The starting design is an 82-residue minibinder with three helices, set against a bacterial NifU-like protein. Its first helix supplies most of the interface, flanked by the opening loop and third helix.

Target: MYDEVYNDTVFDHFMNPRNAGVINDADGFGVCGDPGCGDFLTIYIKVANDTIADISFLVFGCAAAIATSSMTTELAKGKTLEEAIKITEDDIIEALGGLPEHKQHCSNLGVKALRSAIENYYNKTIEKYQ

Starting design: QYDMNVGLSGRDLYFLWDKAHARLLKELKKDGTKDKKKMLEIMRKVKRNVIKEYRDAGDPEIENVIKALDEYEKQFIIQLNQ

Predicted complex (target, then binder):
């Protein structure tokens, strides 16, 4: 068992996750992970004028996974889809003020689930015009 | 939603949460099941064992420990049903 020290920003996003929940009529949703084998994140988005107008998440994971998922949705909120798809693991870690080295991979869930949600939206938009 | 206001400090809560999570992942990998009912049984066994550990240690926050693990179980159940 590792002795971990999270900074105040990470604790805040773990204790008070932003945007946690489901968007029932989401314009897109994306998943990353496998609940039987590890952490699992779902991101839901609402899109208006190519911009993420609303975003939410549900995660099953460690404290760092909850904090990184919370911050991912905060960084993506209000961004255009083009801007949001460029959000990186390092952007998430920097916004949290850092993570212990062995927890930094938790930000990958956020990046992958967010990109998956945006791709899901694009696929639905293509179908609409067909 | 997450209800992290269970009466534990942030440090005590994250330690408990990550302990339970690491043990659950270890047990799920060891068992290898894809059956959701079996996964839930494994989760509940892990939860009981962690509670017993805190109770046997005489932890004065045992009620809040139980509340935190109830929230952890709720999140696991939500994820299984997606």
């Amino acid at each position: 068992m590792y002795d971990e020290v999270y900074n105040d920003t990470v604790f805040d996003h773990f204790m008070n996750p932003r945007n946690a929940g489901v968007i029932n009529d989401a314009d897109g949703f994306g998943v990353c992970g496998d609940p039987g084998c590890g952490d699992f994140l779902t991101i839901y988005i609402k899109v208006a004028n190519d911009t993420i107008a609303d975003i939410s998440f549900l995660v099953f994971g460690c404290a760092a996974a909850i904090a990184t998922s919370s911050m991912t949705t905060e960084l993506a909120k209000g961004k255009t889809l083009e801007e949001a798809i460029k959000i990186t693991e390092d952007d998430i870690i920097e916004a949290l003020g850092g993570l212990p080295e062995h927890k930094q991979h938790c930000s990958n869930l956020g990046v992958k689930a967010l990109r998956s949600a945006i791709e899901n939206y694009y696929n639905k938009t293509i179908e609409k015009y067909q | 939603q997450y209800d992290m206001n269970v009466g534990l400090s942030g440090r005590d809560l994250y330690f408990l949460w990550d302990k339970a999570h690491a043990r659950l992942l270890k047990e799920l990998k060891k068992d290898g099941t894809k059956d959701k009912k079996k996964m839930l049984e494994i989760m509940r066994k892990v939860k009981r064992n962690v509670i017993k550990e805190y109770r046997d240690a005489g932890d004065p926050e045992i009620e809040n420990v139980i509340k935190a693990l109830d929230e952890y179980e709720k999140q696991f159940i939500i994820q299984l049903n997606q």

All structures and binding outcomes here are computed predictions, plausible but unmeasured.

On the binder's first helix, Leu13, Tyr14 and Trp17 gather around the target's Phe14, while His21 hydrogen-bonds to the target's Asp39. The binder's Leu24, Tyr72, Phe76 and Gln79 surround another aromatic residue, target Phe60. This design is the initial running best.

Is methionine in place of Trp17 affinity-enhancing, affinity-reducing or neutral? Affinity-reducing, by prediction, so tryptophan stays. Its ring lies against target Phe14, Cys62 and Ile66 and hydrogen-bonds to the backbone of Gly61. Methionine, with no side-chain donor, keeps only Phe14, and the binder's Tyr2 also loses contacts.

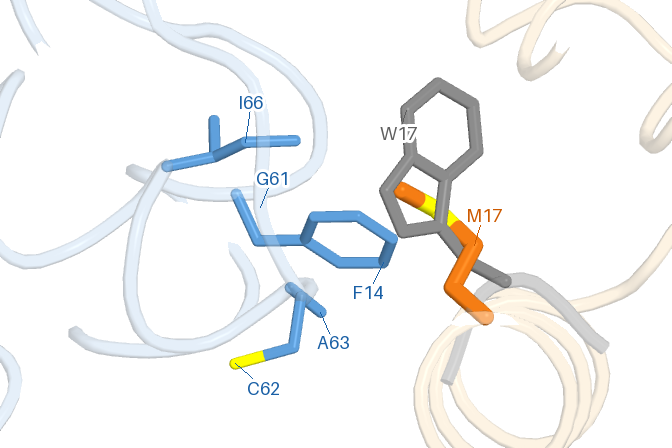
Methionine in place of Trp17 near target Phe14, Gly61 and Ile66, with the old side chain gray, the new orange and target residues blue. Dashes in these pictures mark polar contacts in a single prediction; the text follows the consensus of the predictions, so the two can differ.

Do lysines in place of Asp12 and Leu25 improve, impair or maintain binding? They likely improve it, and both enter the running best. On the first helix, Lys25 trades leucine's contact with target Gly38 for a salt bridge to Asp39, and binder His21 gains a hydrogen bond to the Gly38 backbone. Position 12 has no steady partner either way, so the bridge is the plausible cause, though it is not tested alone.

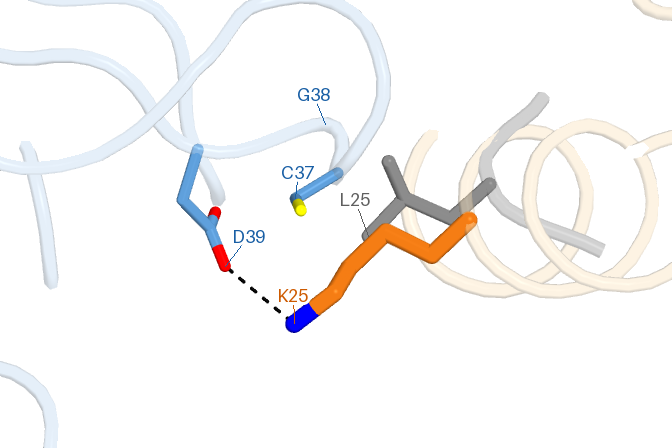
Lysine in place of Leu25, beside target Cys37, Gly38 and Asp39.

What, is the predicted effect of phenylalanine in place of Tyr14? Positive, and the substitution carries forward. The ring keeps target Tyr6, Phe11, Phe14 and Ala63 and adds Val10 and Ala64. Shedding the hydroxyl probably suits this largely nonpolar pocket.

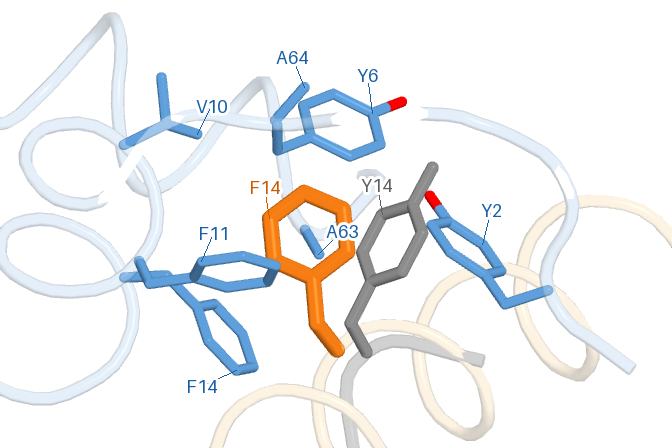
Phenylalanine in place of Tyr14, among target Tyr6, Val10, Phe11, Phe14 and Ala64.

True or false: leucine in place of Phe15 would outperform the running best? False, the two are predicted to tie, and phenylalanine stays. This first-helix position loses its contacts with target Met1 and Tyr2, suggesting that the tip of the target chain contributes little.

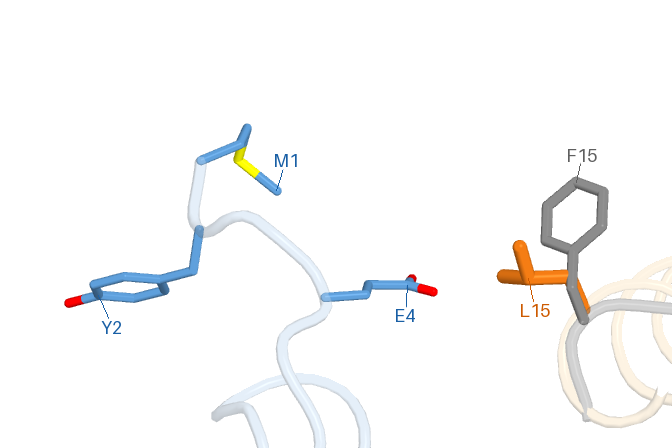
Leucine in place of Phe15, near target Met1, Tyr2 and Glu4.

Does it hurt to put methionine in place of Lys25, arginine in place of Met39 and tryptophan in place of Phe76? Yes, modelled binding suffers, and none is kept. The salt bridge to target Asp39 disappears, and Arg39, on the binder's second helix, only grazes target Pro35 and Gly36, where methionine rests. Trp76 still meets target Phe60. Either loss could matter, as could the larger ring.

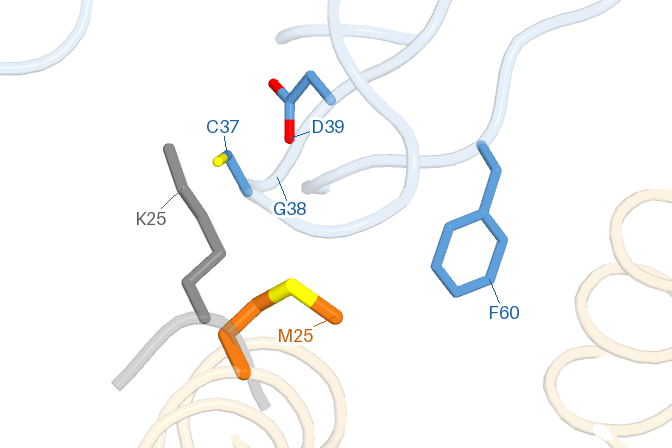
Methionine in place of Lys25, near target Gly38, Asp39 and Phe60.

Would you call tyrosine in place of the binder's Phe14, with methionine in place of Phe15, a gain or a loss? Seemingly neither: the prediction is a wash, and the running best stands. Tyrosine gives up target Val10, Ala63 and Ala64 but reaches Val5, while Met15 has no steady partner. A new hydrogen bond from binder Asp18 to target Tyr6 may offset the losses.

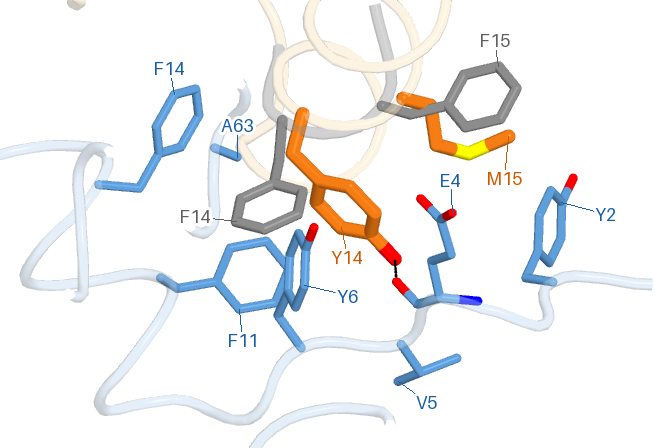
Tyrosine in place of Phe14 and methionine in place of Phe15, near target Val5, Tyr6 and Phe11.

How would you classify a variant with methionine in place of both Phe15 and Phe76, and glutamate in place of Gln82? Neutral for computed affinity, so it is set aside. Met15 retains target Tyr2, Met76 retains target Phe60, and the binder's last residue switches its hydrogen bond from target Thr42 to Tyr44. A flexible nonpolar side chain seems tolerable at 76, at least in this company.

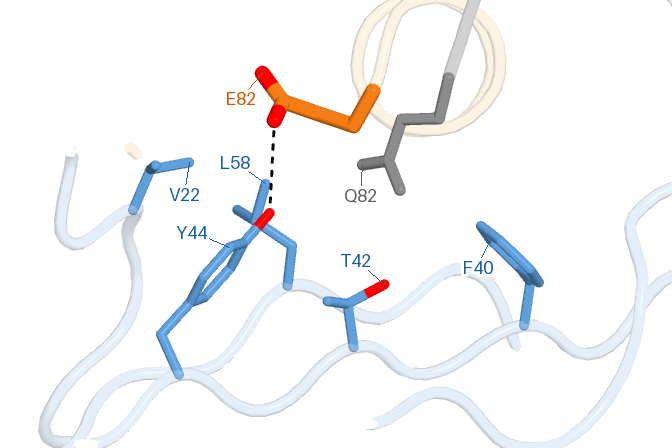
Glutamate in place of Gln82, near target Thr42, Tyr44 and Leu58.

What would you estimate for tyrosine in place of Met4, arginine in place of His21 and phenylalanine in place of Tyr72? They likely impair binding severely, and the variant is dropped. Arg21 forms a salt bridge with target Asp39 but loses histidine's hydrogen bonds to the Gly38 and Cys62 backbones, and binder Lys25 no longer lies against Asp39. Tyr4 and Phe72 keep their predecessors' partners. Histidine's compact fit may matter more than added charge, although the blame cannot be separated.

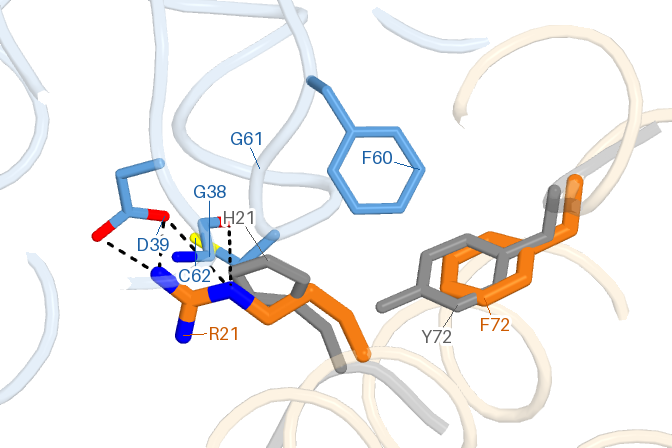
Arginine in place of His21 and phenylalanine in place of Tyr72, near target Asp39, Phe60 and Cys62.

What does leucine in place of Trp17 mean for predicted binding? Negative, so tryptophan remains. Like methionine, leucine holds only target Phe14 and forfeits the hydrogen bond to Gly61. Being nonpolar is apparently not enough without tryptophan's reach and ring NH.

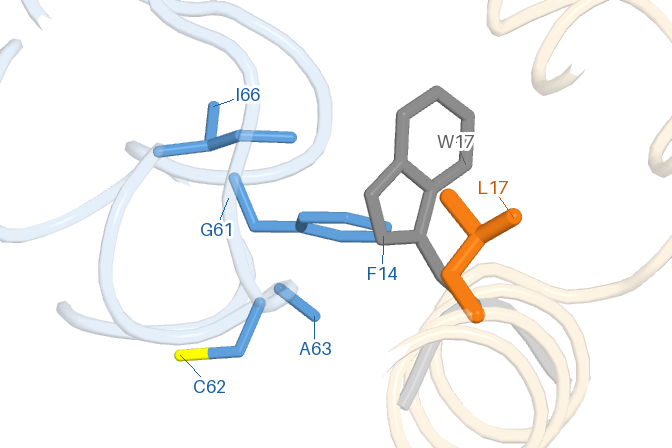
Leucine in place of Trp17, near target Phe14, Gly61, Cys62 and Ile66.

Is it true that glutamates in place of His21 and Phe76 would beat the running best? No, the variant is predicted to fall far short and is discarded. Glu21 brings negative charge beside target Asp39, Glu76 leaves target Phe60, and the binder shifts. Charge repulsion and lost nonpolar contact are both plausible causes.

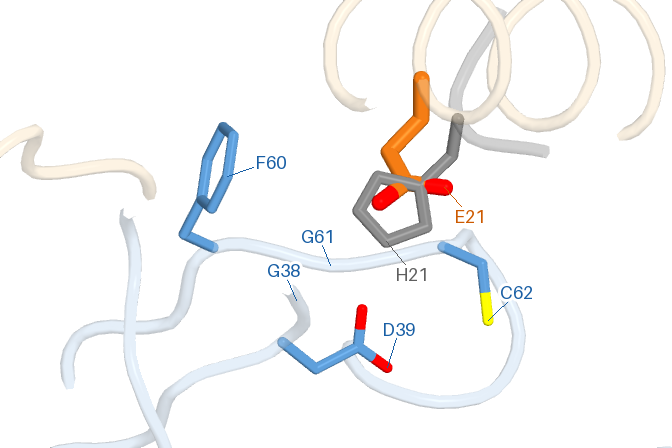
Glutamate in place of His21, near target Asp39, Gly61 and Cys62.

Is binding hurt by alanine in place of the binder's Phe14, phenylalanine in place of Tyr72 and leucine in place of Gln79? No, they are predicted to help, and all three join the running best. Alanine still touches target Tyr6, Phe11 and Phe14, and may leave room for the hydrogen bond that binder Asp18 now makes to Tyr6. On the third helix, Phe72 and Leu79 give target Phe60 less polar surroundings, although glutamine's hydrogen bond to the target's Phe40 backbone goes. The credit belongs to the combination.

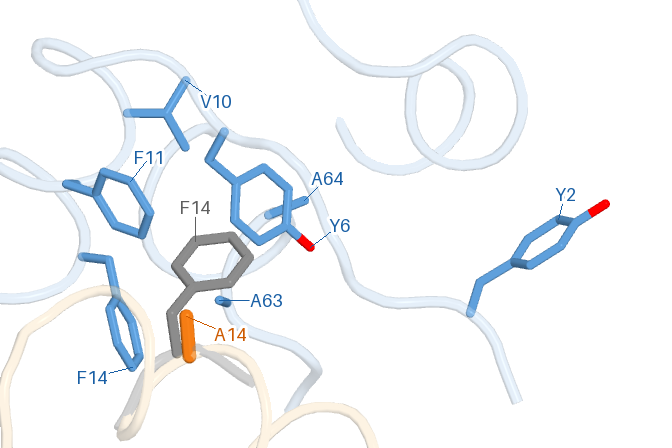
Alanine in place of binder Phe14, among target Tyr6, Phe11 and Phe14.

Do you see a gain or a loss from tyrosine in place of Met4, phenylalanine in place of Ala14 and tyrosine in place of Leu79? A large predicted loss, so none is adopted. Binder Phe14 regains its pocket contacts and Tyr79 hydrogen-bonds to the target's Val59 backbone, but binder Asp18 lets go of target Tyr6. These contacts do not readily explain so steep a fall. Both variants carrying Tyr4 fare very poorly, though neither isolates it.

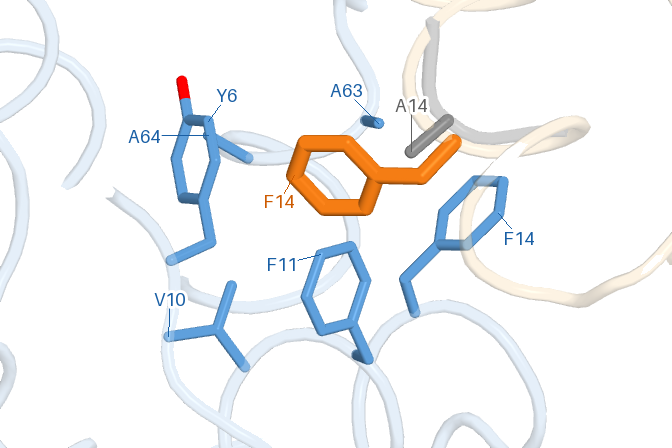
Phenylalanine in place of Ala14, among target Tyr6, Val10, Phe11 and Phe14.

Does tyrosine in place of Leu13 count as enhancing, reducing or neutral? Strongly reducing for modelled affinity, and leucine stays. Leucine nestles against target Phe14 and Met15, whereas tyrosine lies by Pro17, Ala20 and Leu58, with the binder docked differently. The bigger ring probably cannot fit the original site.

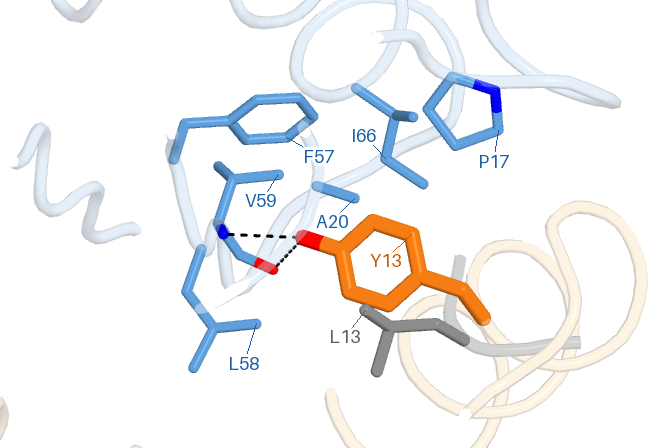
Tyrosine in place of Leu13 near target Pro17, Ala20 and Leu58, with the old binder laid onto the new pose.

Would valine in place of Gln1 improve, impair or maintain binding? It likely maintains it, leaving the running best unchanged. Valine keeps target Leu58 but loses Ala20 and Gly21, so those contacts at the binder's tip appear dispensable.

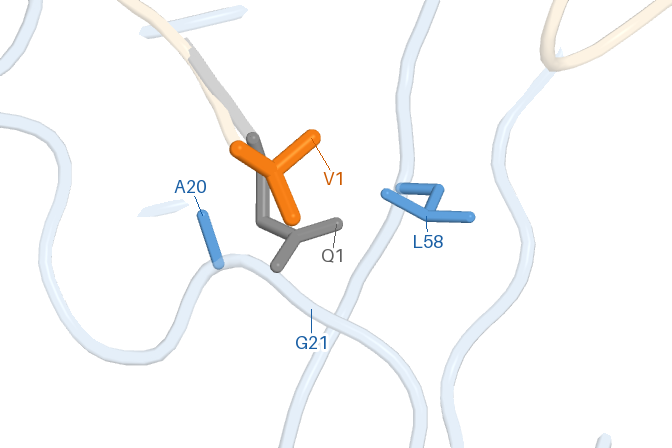
Valine in place of Gln1, near target Ala20, Gly21 and Leu58.

What is the effect of alanine in place of Gln1, asparagine in place of Lys25 and glutamate in place of Leu28? Sharply negative in the prediction, and none is retained. The binder cannot be placed reliably, so its new contacts are unknown. In the running best, Lys25 pairs with target Asp39 and Leu28 touches target Gly36; removing a positive charge and adding a negative one near that aspartate may be unfavorable.

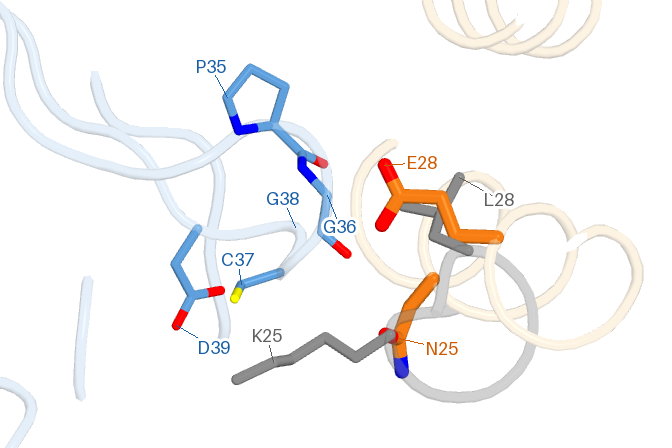
Glutamate in place of Leu28 and asparagine in place of Lys25, with target Pro35 through Asp39.

Does arginine in place of Leu13 hurt? Yes, binding is expected to weaken, so leucine is kept. Arginine still meets target Phe14 and Met15, and the contacts alone give no explanation. A charge presumably sits poorly against these nonpolar neighbors.

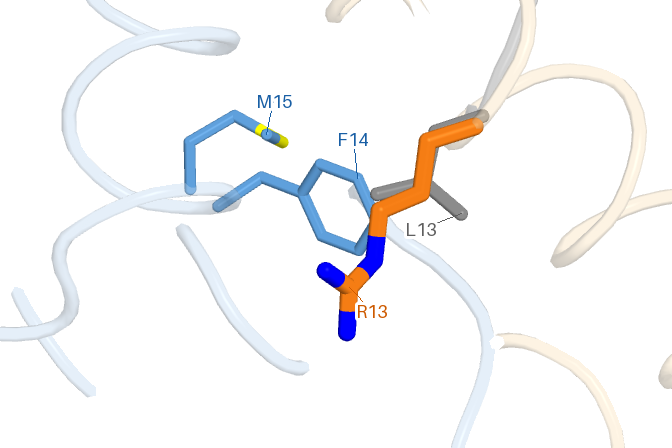
Arginine in place of Leu13, beside target Phe14 and Met15.

In your view, is methionine in place of Gly10 a gain or a loss? A large computed loss, and glycine stays. This first-helix glycine just brushes target Phe11, Phe14 and Met15. With methionine, the binder shifts and the new side chain meets target Ala20, suggesting too little room in the original arrangement.

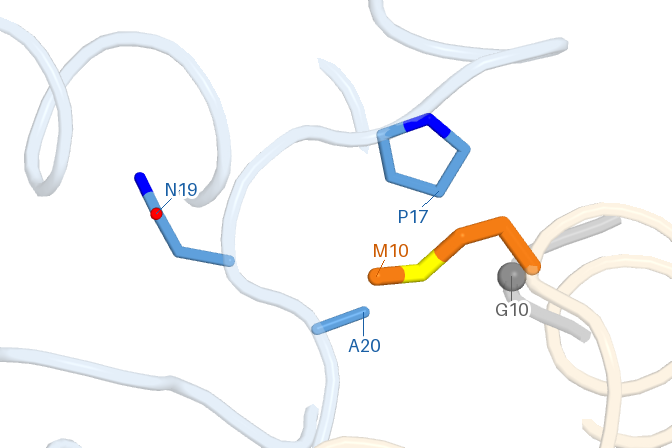
Methionine in place of Gly10 near target Pro17, Asn19 and Ala20, with the old binder laid onto the new pose.

The best design overall has lysines in place of Asp12 and Leu25, alanine in place of Tyr14, phenylalanine in place of Tyr72 and leucine in place of Gln79. It is predicted to bind far better than the start, with a confidently modelled interface.

Final design: QYDMNVGLSGRKLAFLWDKAHARLKKELKKDGTKDKKKMLEIMRKVKRNVIKEYRDAGDPEIENVIKALDEFEKQFIILLNQ

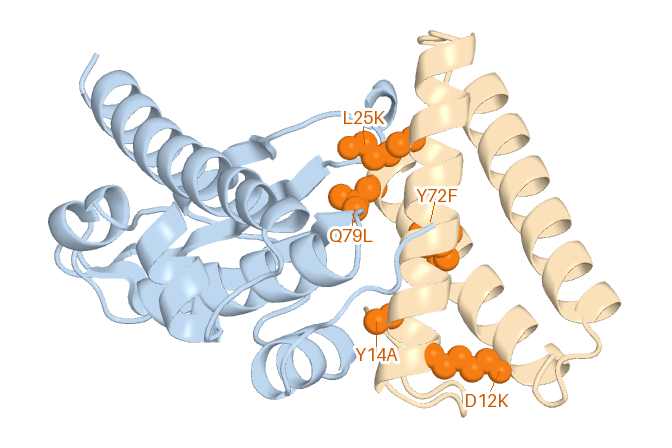
The final complex, with the target pale blue, the binder pale orange and side chains that differ from the start as orange spheres.

Around the target's Phe14, the predictions favor a binder with tryptophan at 17 for its breadth and hydrogen bond, a modest nonpolar residue such as leucine at 13, and tiny glycine at 10. Position 14 depends on context: phenylalanine beats tyrosine as a single substitution, yet alanine serves in the best combination. Near target Asp39, they favor histidine at 21 and positively charged lysine at 25, and around target Phe60, nonpolar side chains at 72, 76 and 79. Binder positions 1, 15 and 82 appear forgiving.

The predictions argue against bulk at 10, a large ring or positive charge at 13, and smaller substitutes at 17. Less certainly, because these come only in combinations, they also disfavor tyrosine at 4, arginine at 21, and acidic residues facing the target's Asp39 or Phe60.